Scientist: A C-terminal alanine marks the site on our target, a glutaredoxin domain-containing protein from Saccharomycetales. The binder is an antibody Fv.

The target sequence is MFEFITSWFKSEPISPKIIEDINSTINSHKVVVYSKTYCPYCKSTKELFGKLNQDFKVVELDNVSDGSVIQRGLKEITGQGTVPNIFINGKQIGGNSDLQSLYSQGKLLGLLA

The starting design is VH: QVQLQESGPGLVKPSETLSLTCTVSGFSIRFGLSHWVRQAPGKGLEWLGVIVNEDFAVYNTPFTSRLTISVDTSKNQFSLKLSSVTAADTAVYYCARPDYSGQMHWGQGTLVTVSS VL: EIVLTQSPDFQSVTPKEKVTITCRASQSVDTVLHWYQQKPDQSPKLLIKHASTLQSGIPSRFSGSGSGTDFTLTINSLEAEDAATYYCQQFWDDIGTFGQGTKLEIK

Co-folded model of the target and the binder:
Amino acid sequence: MFEFITSWFKSEPISPKIIEDINSTINSHKVVVYSKTYCPYCKSTKELFGKLNQDFKVVELDNVSDGSVIQRGLKEITGQGTVPNIFINGKQIGGNSDLQSLYSQGKLLGLLA
Amino acid sequence: QVQLQESGPGLVKPSETLSLTCTVSGFSIRFGLSHWVRQAPGKGLEWLGVIVNEDFAVYNTPFTSRLTISVDTSKNQFSLKLSSVTAADTAVYYCARPDYSGQMHWGQGTLVTVSS
Amino acid sequence: EIVLTQSPDFQSVTPKEKVTITCRASQSVDTVLHWYQQKPDQSPKLLIKHASTLQSGIPSRFSGSGSGTDFTLTINSLEAEDAATYYCQQFWDDIGTFGQGTKLEIK
């Protein structure tokens, strides 16, 4: 009986549609950044891509009605629940620190090519 | 229609500077990466370098001391200068870059002969 | 520095056969490896991006596979028009290194 009560207190289940939309987005654009408009690390990510003249798709999770569900779907797909959540060529890069590390190692341009 | 066209002298004397320009039409070079590749007669492809913007280029290791790649976005052109050339630099030179969709476009190539 | 070694250097093939070309990297390039086709007196043409992504307008008989150091370009049911030289290219270290090429001829 506690199982029914526990399920009512949990977050809404991730619909297959949400997972499908995430996969469609990350595979339809070379660079996708899941972001929040107020996040300093998200700003740093966008600034780096701007510096490199790289066009990118931004999904501002704080500006979309199902943003919290999308963020939970990203965690289900990737294991990362935080922003920025960065994808290049359909592969997850991670967050801003991961992106900055690739850049400093001389490995980012090849991924963007 | 996106088109890339290499231009410059087809004959260069040893020890001089090889200079080529790639003119891009149908697409802005402001975004994406602009490459130079060469191919000596009967040989394979050799990647020379890439330029992102006027302050950022990456060169293949053997060329770091002799090669400069530059971009002029107002003319929609990017250029190659290779100093101190020898007969080993005789090749067909290609420019290449992606469009917005990521599809690669190549120039037809231009033969540069290094000879006295 | 990363070196790409292709095998074979040359292959004479019969139409409709399956053809396999390999590319071995001297160190891991993850999946940042591309395949080009070049026909005589023509510019190179990108076939496969990032090991396995078929480019728009490229026939589905072409496929790519691999990661790390070992990569394969496969042509299922070779056509006469596929007679060309094929190059792998890695870009993992931001240097766009090409392999030495594999020339395919029709018997």
């Amino acid at each position: 009986m506690f199982e029914f009560i526990t399920s009512w207190f949990k977050s809404e289940p991730i619909s297959p549609k949400i997972i499908e939309d995430i996969n469609s987005t990350i595979n339809s654009h070379k660079v996708v950044v899941y972001s929040k408009t107020y996040c300093p690390y998200c700003k740093s990510t966008k600034e780096l891509f701007g510096k490199l003249n790289q066009d990118f798709k931004v999904v501002e999770l704080d500006n979309v009605s199902d943003g919290s569900v999308i963020q939970r779907g990203l965690k289900e797909i990737t294991g990362q629940g935080t922003v920025p959540n960065i994808f290049i060529n359909g592969k997850q890069i991670g967050g801003n620190s991961d992106l900055q590390s690739l850049y400093s190692q001389g490995k980012l341009l090849g991924l963007l090519a | 229609q996106v088109q890339l066209q290499e231009s410059g002298p087809g004959l260069v004397k040893p020890s001089e500077t090889l200079s080529l320009t790639c003119t891009v039409s149908g697409f802005s070079i402001r975004f994406g990466l602009s490459h130079w590749v060469r191919q000596a007669p009967g040989k394979g492809l050799e990647w020379l370098g890439v330029i992102v913007n006027e302050d950022f280029a990456v060169y293949n290791t053997p060329f770091t001391s002799r090669l400069t790649i530059s971009v002029d976005t107002s003319k929609n052109q990017f250029s190659l200068k290779l100093s101190s050339v020898t007969a080993a630099d005789t090749a067909v030179y290609y420019c290449a870059r992606p469009d917005y969709s990521g599809q690669m476009h190549w120039g037809q190539g231009t033969l540069v002969t290094v000879s006295s | 520095e990363i070196v790409l070694t292709q095998s074979p250097d040359f292959q004479s093939v019969t139409p409709k056969e399956k053809v396999t070309i390999t590319c071995r990297a001297s160190q891991s390039v993850d999946t940042v490896l591309h395949w080009y086709q070049q026909k005589p007196d023509q510019s190179p043409k990108l076939l496969i991006k990032h090991a396995s992504t078929l480019q728009s307008g490229i026939p589905s008989r072409f496929s790519g596979s691999g990661s790390g150091t070992d990569f394969t370009l496969t042509i299922n049911s070779l056509e006469a028009e596929d007679a060309a030289t094929y190059y792998c290219q890695q870009f993992w270290d931001d240097i766009g290194t090409f392999g030495q090429g594999t020339k395919l001829e029709i018997k």

Colleague: That alanine is Ala113, numbering sequentially along each chain. Binder residues carry VH or VL, and all others are the target's. Every structure and outcome here is computed and would need confirming by experiment.

Scientist: VH Leu33 rests against Ala113, and VH Asn53 hydrogen-bonds to the Lys51 backbone. Does VH L33I/N53L enhance affinity over the start?

Colleague: No, predicted affinity is greatly diminished, with no reliable pose. Leucine's side chain cannot make that hydrogen bond, which may contribute.

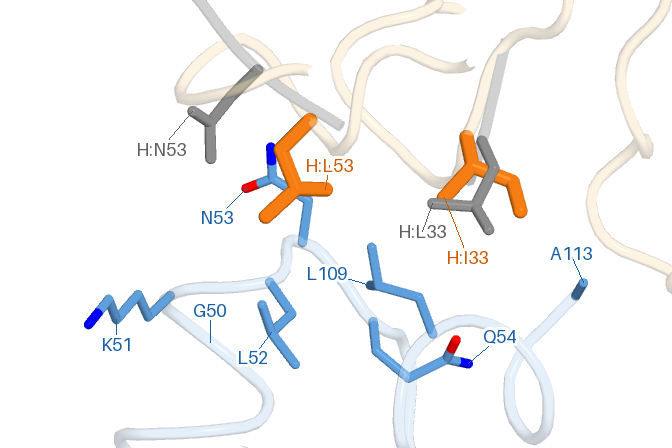
VH L33I/N53L is overlaid on the earlier pose near Lys51 and Ala113, with old side chains gray, new ones orange and target residues blue. Throughout, dashed lines are the polar contacts of just the one model drawn; a bond that most other predictions lack is treated as absent in the text.

Scientist: VH Phe31 grazes target Asn53, while VL Phe91 lies against Gly110 and Ala113. Does VH F31L/VL F91R improve, impair or maintain binding?

Colleague: It likely impairs it severely. The pose is uncertain, but arginine may bring charge into a spot suited to a ring.

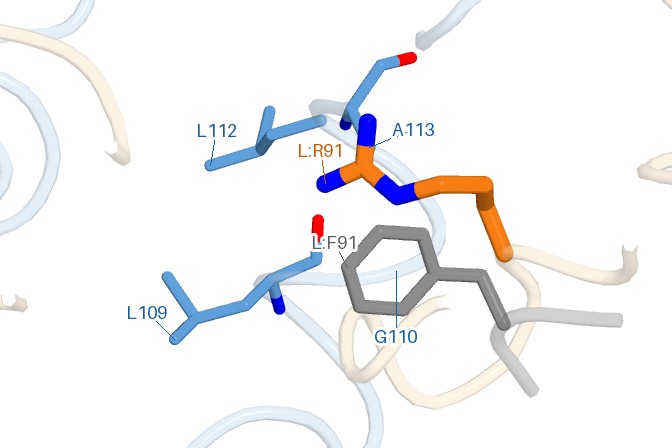
VL F91R is overlaid on the earlier pose near Gly110 and Ala113.

Scientist: Is VH L33Y/VL V32Y an improvement? The old residues touch Ala113 and Gly110, respectively.

Colleague: No, it's predicted to be a large step backward, without a dependable pose. Two bulky rings may crowd this surface.

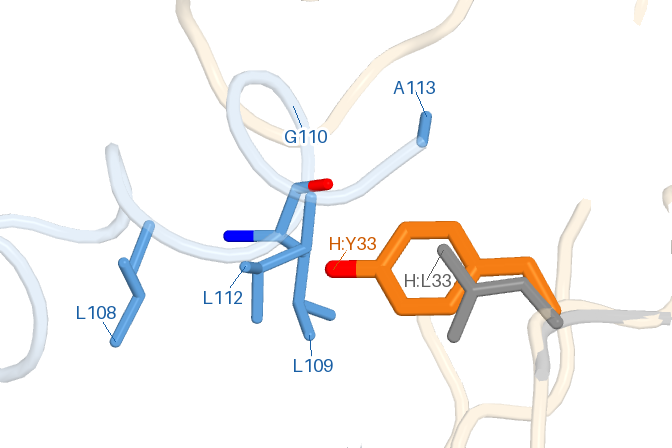
VH L33Y is overlaid on the earlier pose near Leu109 and Ala113.

Scientist: VL Val32 touches Gly110. VL Asp94 contacts Gly106, Lys107 and Leu109 and hydrogen-bonds to the Leu109 and Gly110 backbone. Does VL V32F/D94Q enhance affinity?

Colleague: No, computed affinity is diminished and the placement is unclear. A short carboxylate plausibly suits backbone amides near a helix's start better than neutral glutamine does.

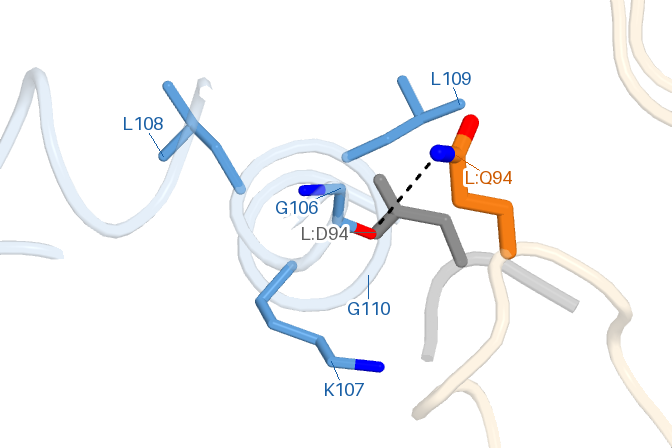
VL D94Q is shown beside Gly106 through Gly110.

Scientist: VH Phe31 and VL Asp93 only brush target Asn53 and Gly106, respectively. What is your estimate for VH F31M/VL D93G?

Colleague: It likely impairs binding, and no trustworthy pose emerges. Such light contacts don't explain the loss, though glycine might loosen the loop.

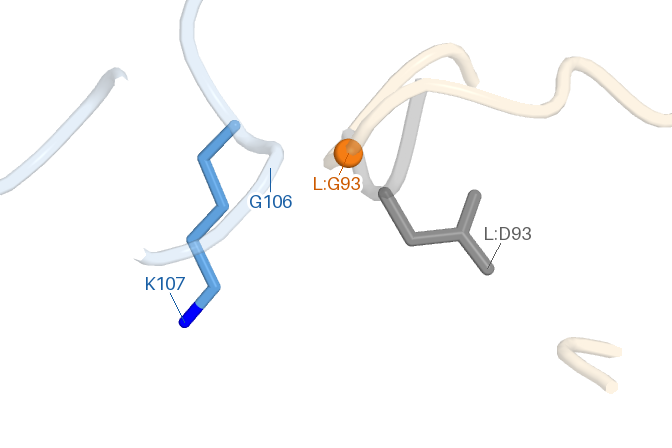
VL D93G is shown beside Gly106 and Lys107.

Scientist: Is VH D55G/VL D93N an improvement? VH Asp55 has no lasting target contact, and VL Asp93 skims Gly106.

Colleague: No, it's predicted to be on par, so we keep the start. VH Gly55 makes no stable contact, VL Asn93 still skims Gly106, and VH Phe31 gains contact with target Asp55. Neither removed charge seems essential.

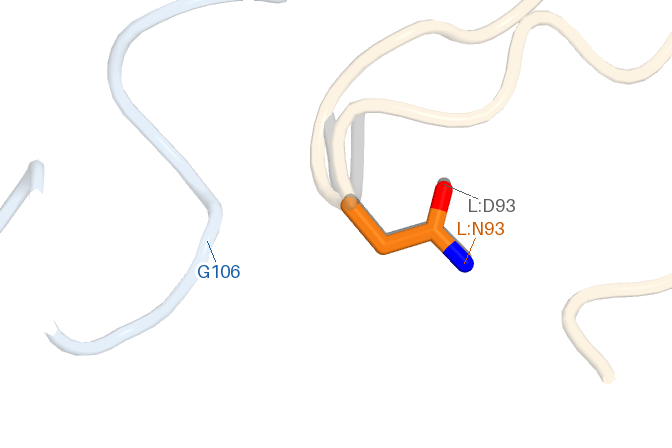
VL D93N is shown beside Gly106.

Scientist: VL Val32 and VL Phe91 both meet Gly110, and the ring also covers Ala113. Does VL V32M/F91W enhance affinity?

Colleague: No, expected affinity falls sharply. The pose is unresolved, but the larger pair may not fit so near the target's backbone.

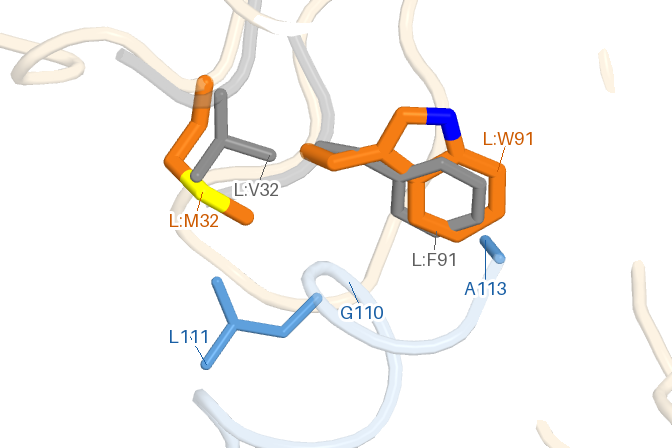
VL V32M/F91W is shown beside Gly110, Leu111 and Ala113.

Scientist: VH Gly32 scarcely reaches target Asn53, while VL Asp94 holds the Leu109 and Gly110 backbone. How do you rate VH G32N/VL D94Q?

Colleague: It likely impairs binding, leaving the pose in doubt. Both designs containing VL D94Q lose ground, suggesting that the aspartate matters, although neither isolates it.

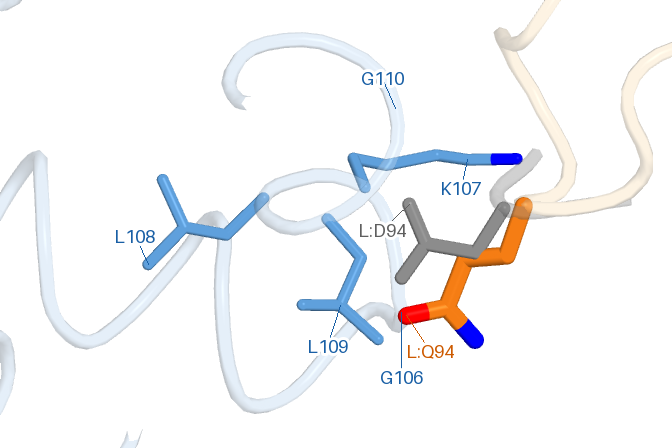
VL D94Q is shown with Gly106 through Gly110.

Scientist: Is VL V32I/F91I an improvement on the valine and phenylalanine covering Gly110 and Ala113?

Colleague: No, it's a large predicted setback, with no settled pose. Branched isoleucine may be a poor substitute for a flat ring.

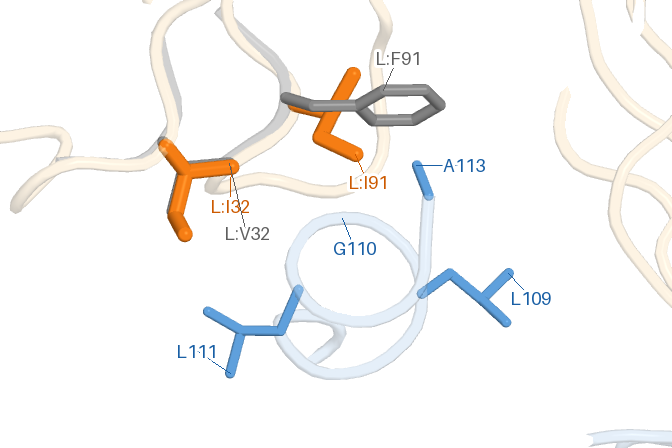
VL V32I/F91I is overlaid on the earlier pose near Gly110 and Ala113.

Scientist: VH Arg30 grazes target Asn53, and VH Leu33 leans on Ala113. Does VH R30E/L33Q enhance affinity?

Colleague: Yes, predicted affinity is enhanced, making this the best design so far. VH Gln33 keeps Ala113, packs against Leu109 and hydrogen-bonds to its backbone. VH Glu30 forms a backbone hydrogen bond to target Asn53, which VH Val52 now packs against, and VL Lys49 hydrogen-bonds to the Ala113 backbone. Glutamine may help by combining packing with a polar tip, though either mutation could contribute.

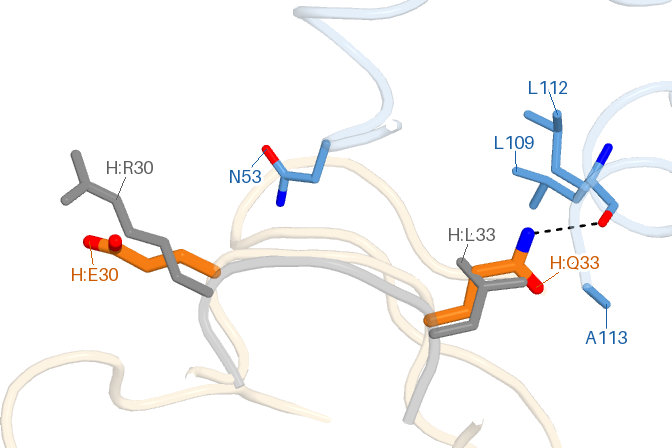
VH R30E/L33Q is shown beside target Asn53, Leu109 and Ala113.

Scientist: Building on that, what is your estimate for VH E30K/VL F91Y? VH Glu30 has that bond to target Asn53, and VL Phe91 covers Gly110 and Ala113.

Colleague: It likely improves binding, and both mutations carry forward. VL Tyr91 keeps those contacts and adds Leu109. VL Lys49 packs against Ala113, VL His50 hydrogen-bonds to that residue's backbone, and VL Trp92 meets Leu111. Meanwhile, VH Lys30 only brushes target Asn53, VH Gly32 and VH Val52 lose backbone bonds to it, and VH Gln33 leaves Ala113. Closer VL packing, perhaps helped by tyrosine's extra reach, seems to outweigh those losses.

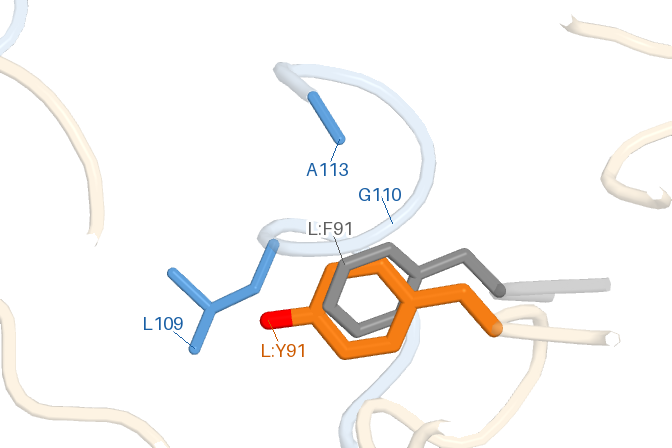
VL F91Y is shown beside Leu109, Gly110 and Ala113.

Scientist: VL His50 now bonds to the Ala113 backbone, and VL Tyr91 spans Leu109, Gly110 and Ala113. Is VL H50I/Y91H an improvement over the best design so far?

Colleague: No, it's modelled as a big step backward. VL Ile50 loses the bond and just grazes Asn89, VL His91 misses Leu109, and VL Val32 and VL Lys49 lose their packing. VH regains backbone bonds to target Asn53 and contact with Ala113, apparently too little to compensate.

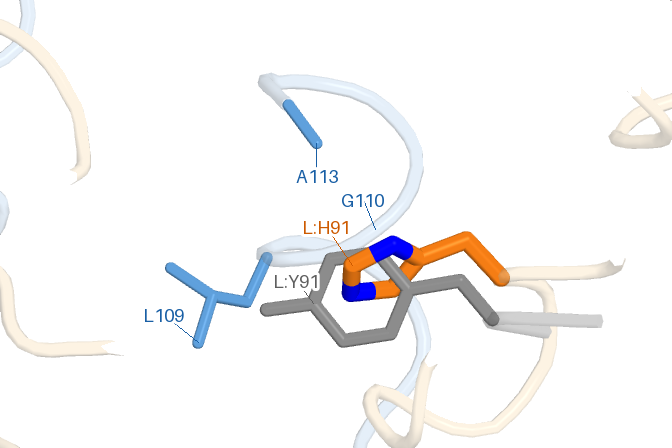
VL Y91H is shown beside Leu109, Gly110 and Ala113.

Scientist: VH Val50 hardly reaches Leu109, which VL Tyr91 covers along with Gly110 and Ala113. Does VH V50I/VL Y91W improve, impair or maintain binding?

Colleague: It likely impairs it greatly, with no credible pose. Both designs with tryptophan here fare badly, so it may be too large, though each has a second mutation.

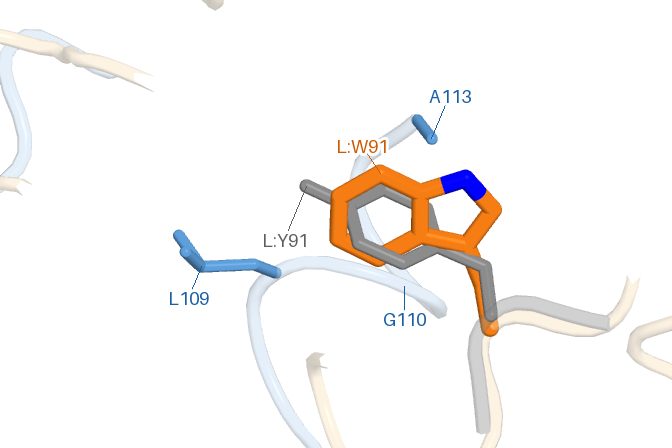
VL Y91W is overlaid on the earlier pose near Leu109, Gly110 and Ala113.

Scientist: VH Phe56 nestles against Leu52, Tyr103 and Leu109, and VL Tyr91 covers its same three residues. Does VH F56L/VL Y91G enhance affinity?

Colleague: No, predicted affinity is much diminished and the pose is indeterminate. Removing both rings probably sacrifices hydrophobic packing around Leu109.

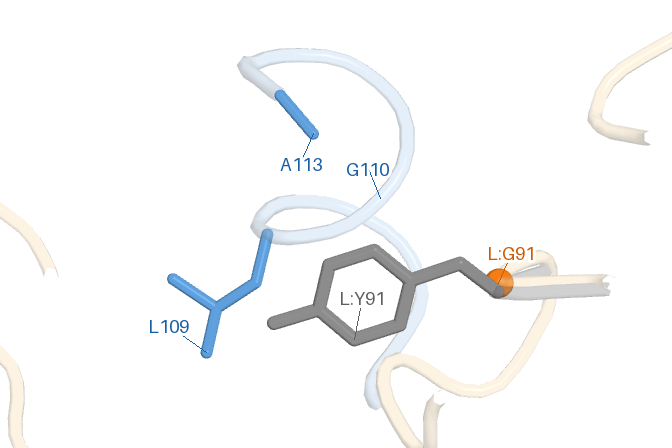
VL Y91G is overlaid on the earlier pose near Leu109, Gly110 and Ala113.

Scientist: VH Phe31 now rests on target Asn53, while VH Gln103 makes no persistent contact. Is VH F31R/Q103L an improvement?

Colleague: Yes, it's a predicted improvement, and both mutations stay. VH Arg31 packs against target Asp55 and forms a salt bridge with it, and VH Lys30 gains a backbone bond to target Asn53. VH Leu103 has no stable contact, so charge pairing is the likelier explanation, though it isn't isolated.

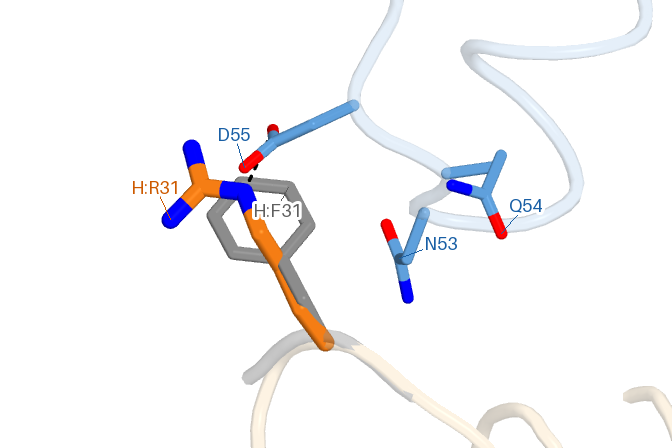
VH F31R is shown beside target Asn53, Gln54 and Asp55.

Scientist: Which design is best overall?

Colleague: That last one, carrying VH R30K/F31R/L33Q/Q103L and VL F91Y. Its interface is confidently modelled, and it is predicted to bind far better than the start.

Its sequence is VH: QVQLQESGPGLVKPSETLSLTCTVSGFSIKRGQSHWVRQAPGKGLEWLGVIVNEDFAVYNTPFTSRLTISVDTSKNQFSLKLSSVTAADTAVYYCARPDYSGLMHWGQGTLVTVSS VL: EIVLTQSPDFQSVTPKEKVTITCRASQSVDTVLHWYQQKPDQSPKLLIKHASTLQSGIPSRFSGSGSGTDFTLTINSLEAEDAATYYCQQYWDDIGTFGQGTKLEIK

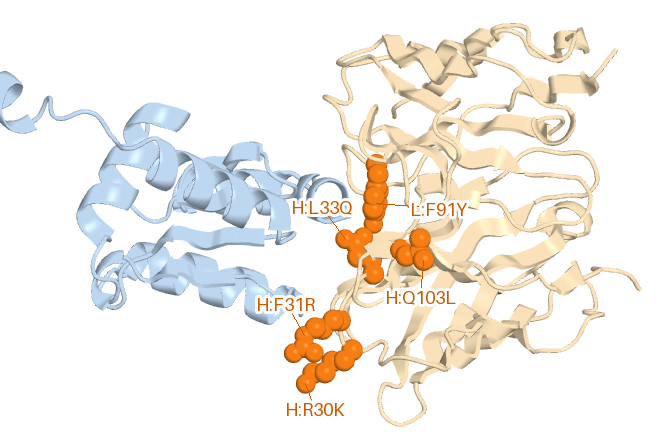
The final complex shows the target in pale blue and the binder in pale orange, with side chains changed from the start as orange spheres.

Scientist: What does this target want from a binder?

Colleague: The predictions favor aromatic packing and backbone hydrogen bonds along Gly106 to Ala113. That means tyrosine at VL 91, tryptophan at VL 92 and a small valine at VL 32, with hydrogen bonds from glutamine at VH 33, histidine at VL 50 and aspartate at VL 94. Alongside, VH Val52 and VH Phe56 cover the hydrophobic Leu52 and Leu109, VH Asn53 holds the Lys51 backbone, and arginine at VH 31 pairs with target Asp55.

They disfavor designs that enlarge VL Val32, replace VL Asp94 with glutamine, or put arginine, isoleucine, histidine, glycine or tryptophan at VL 91. Because the mutations come in pairs, each single-position preference remains an inference.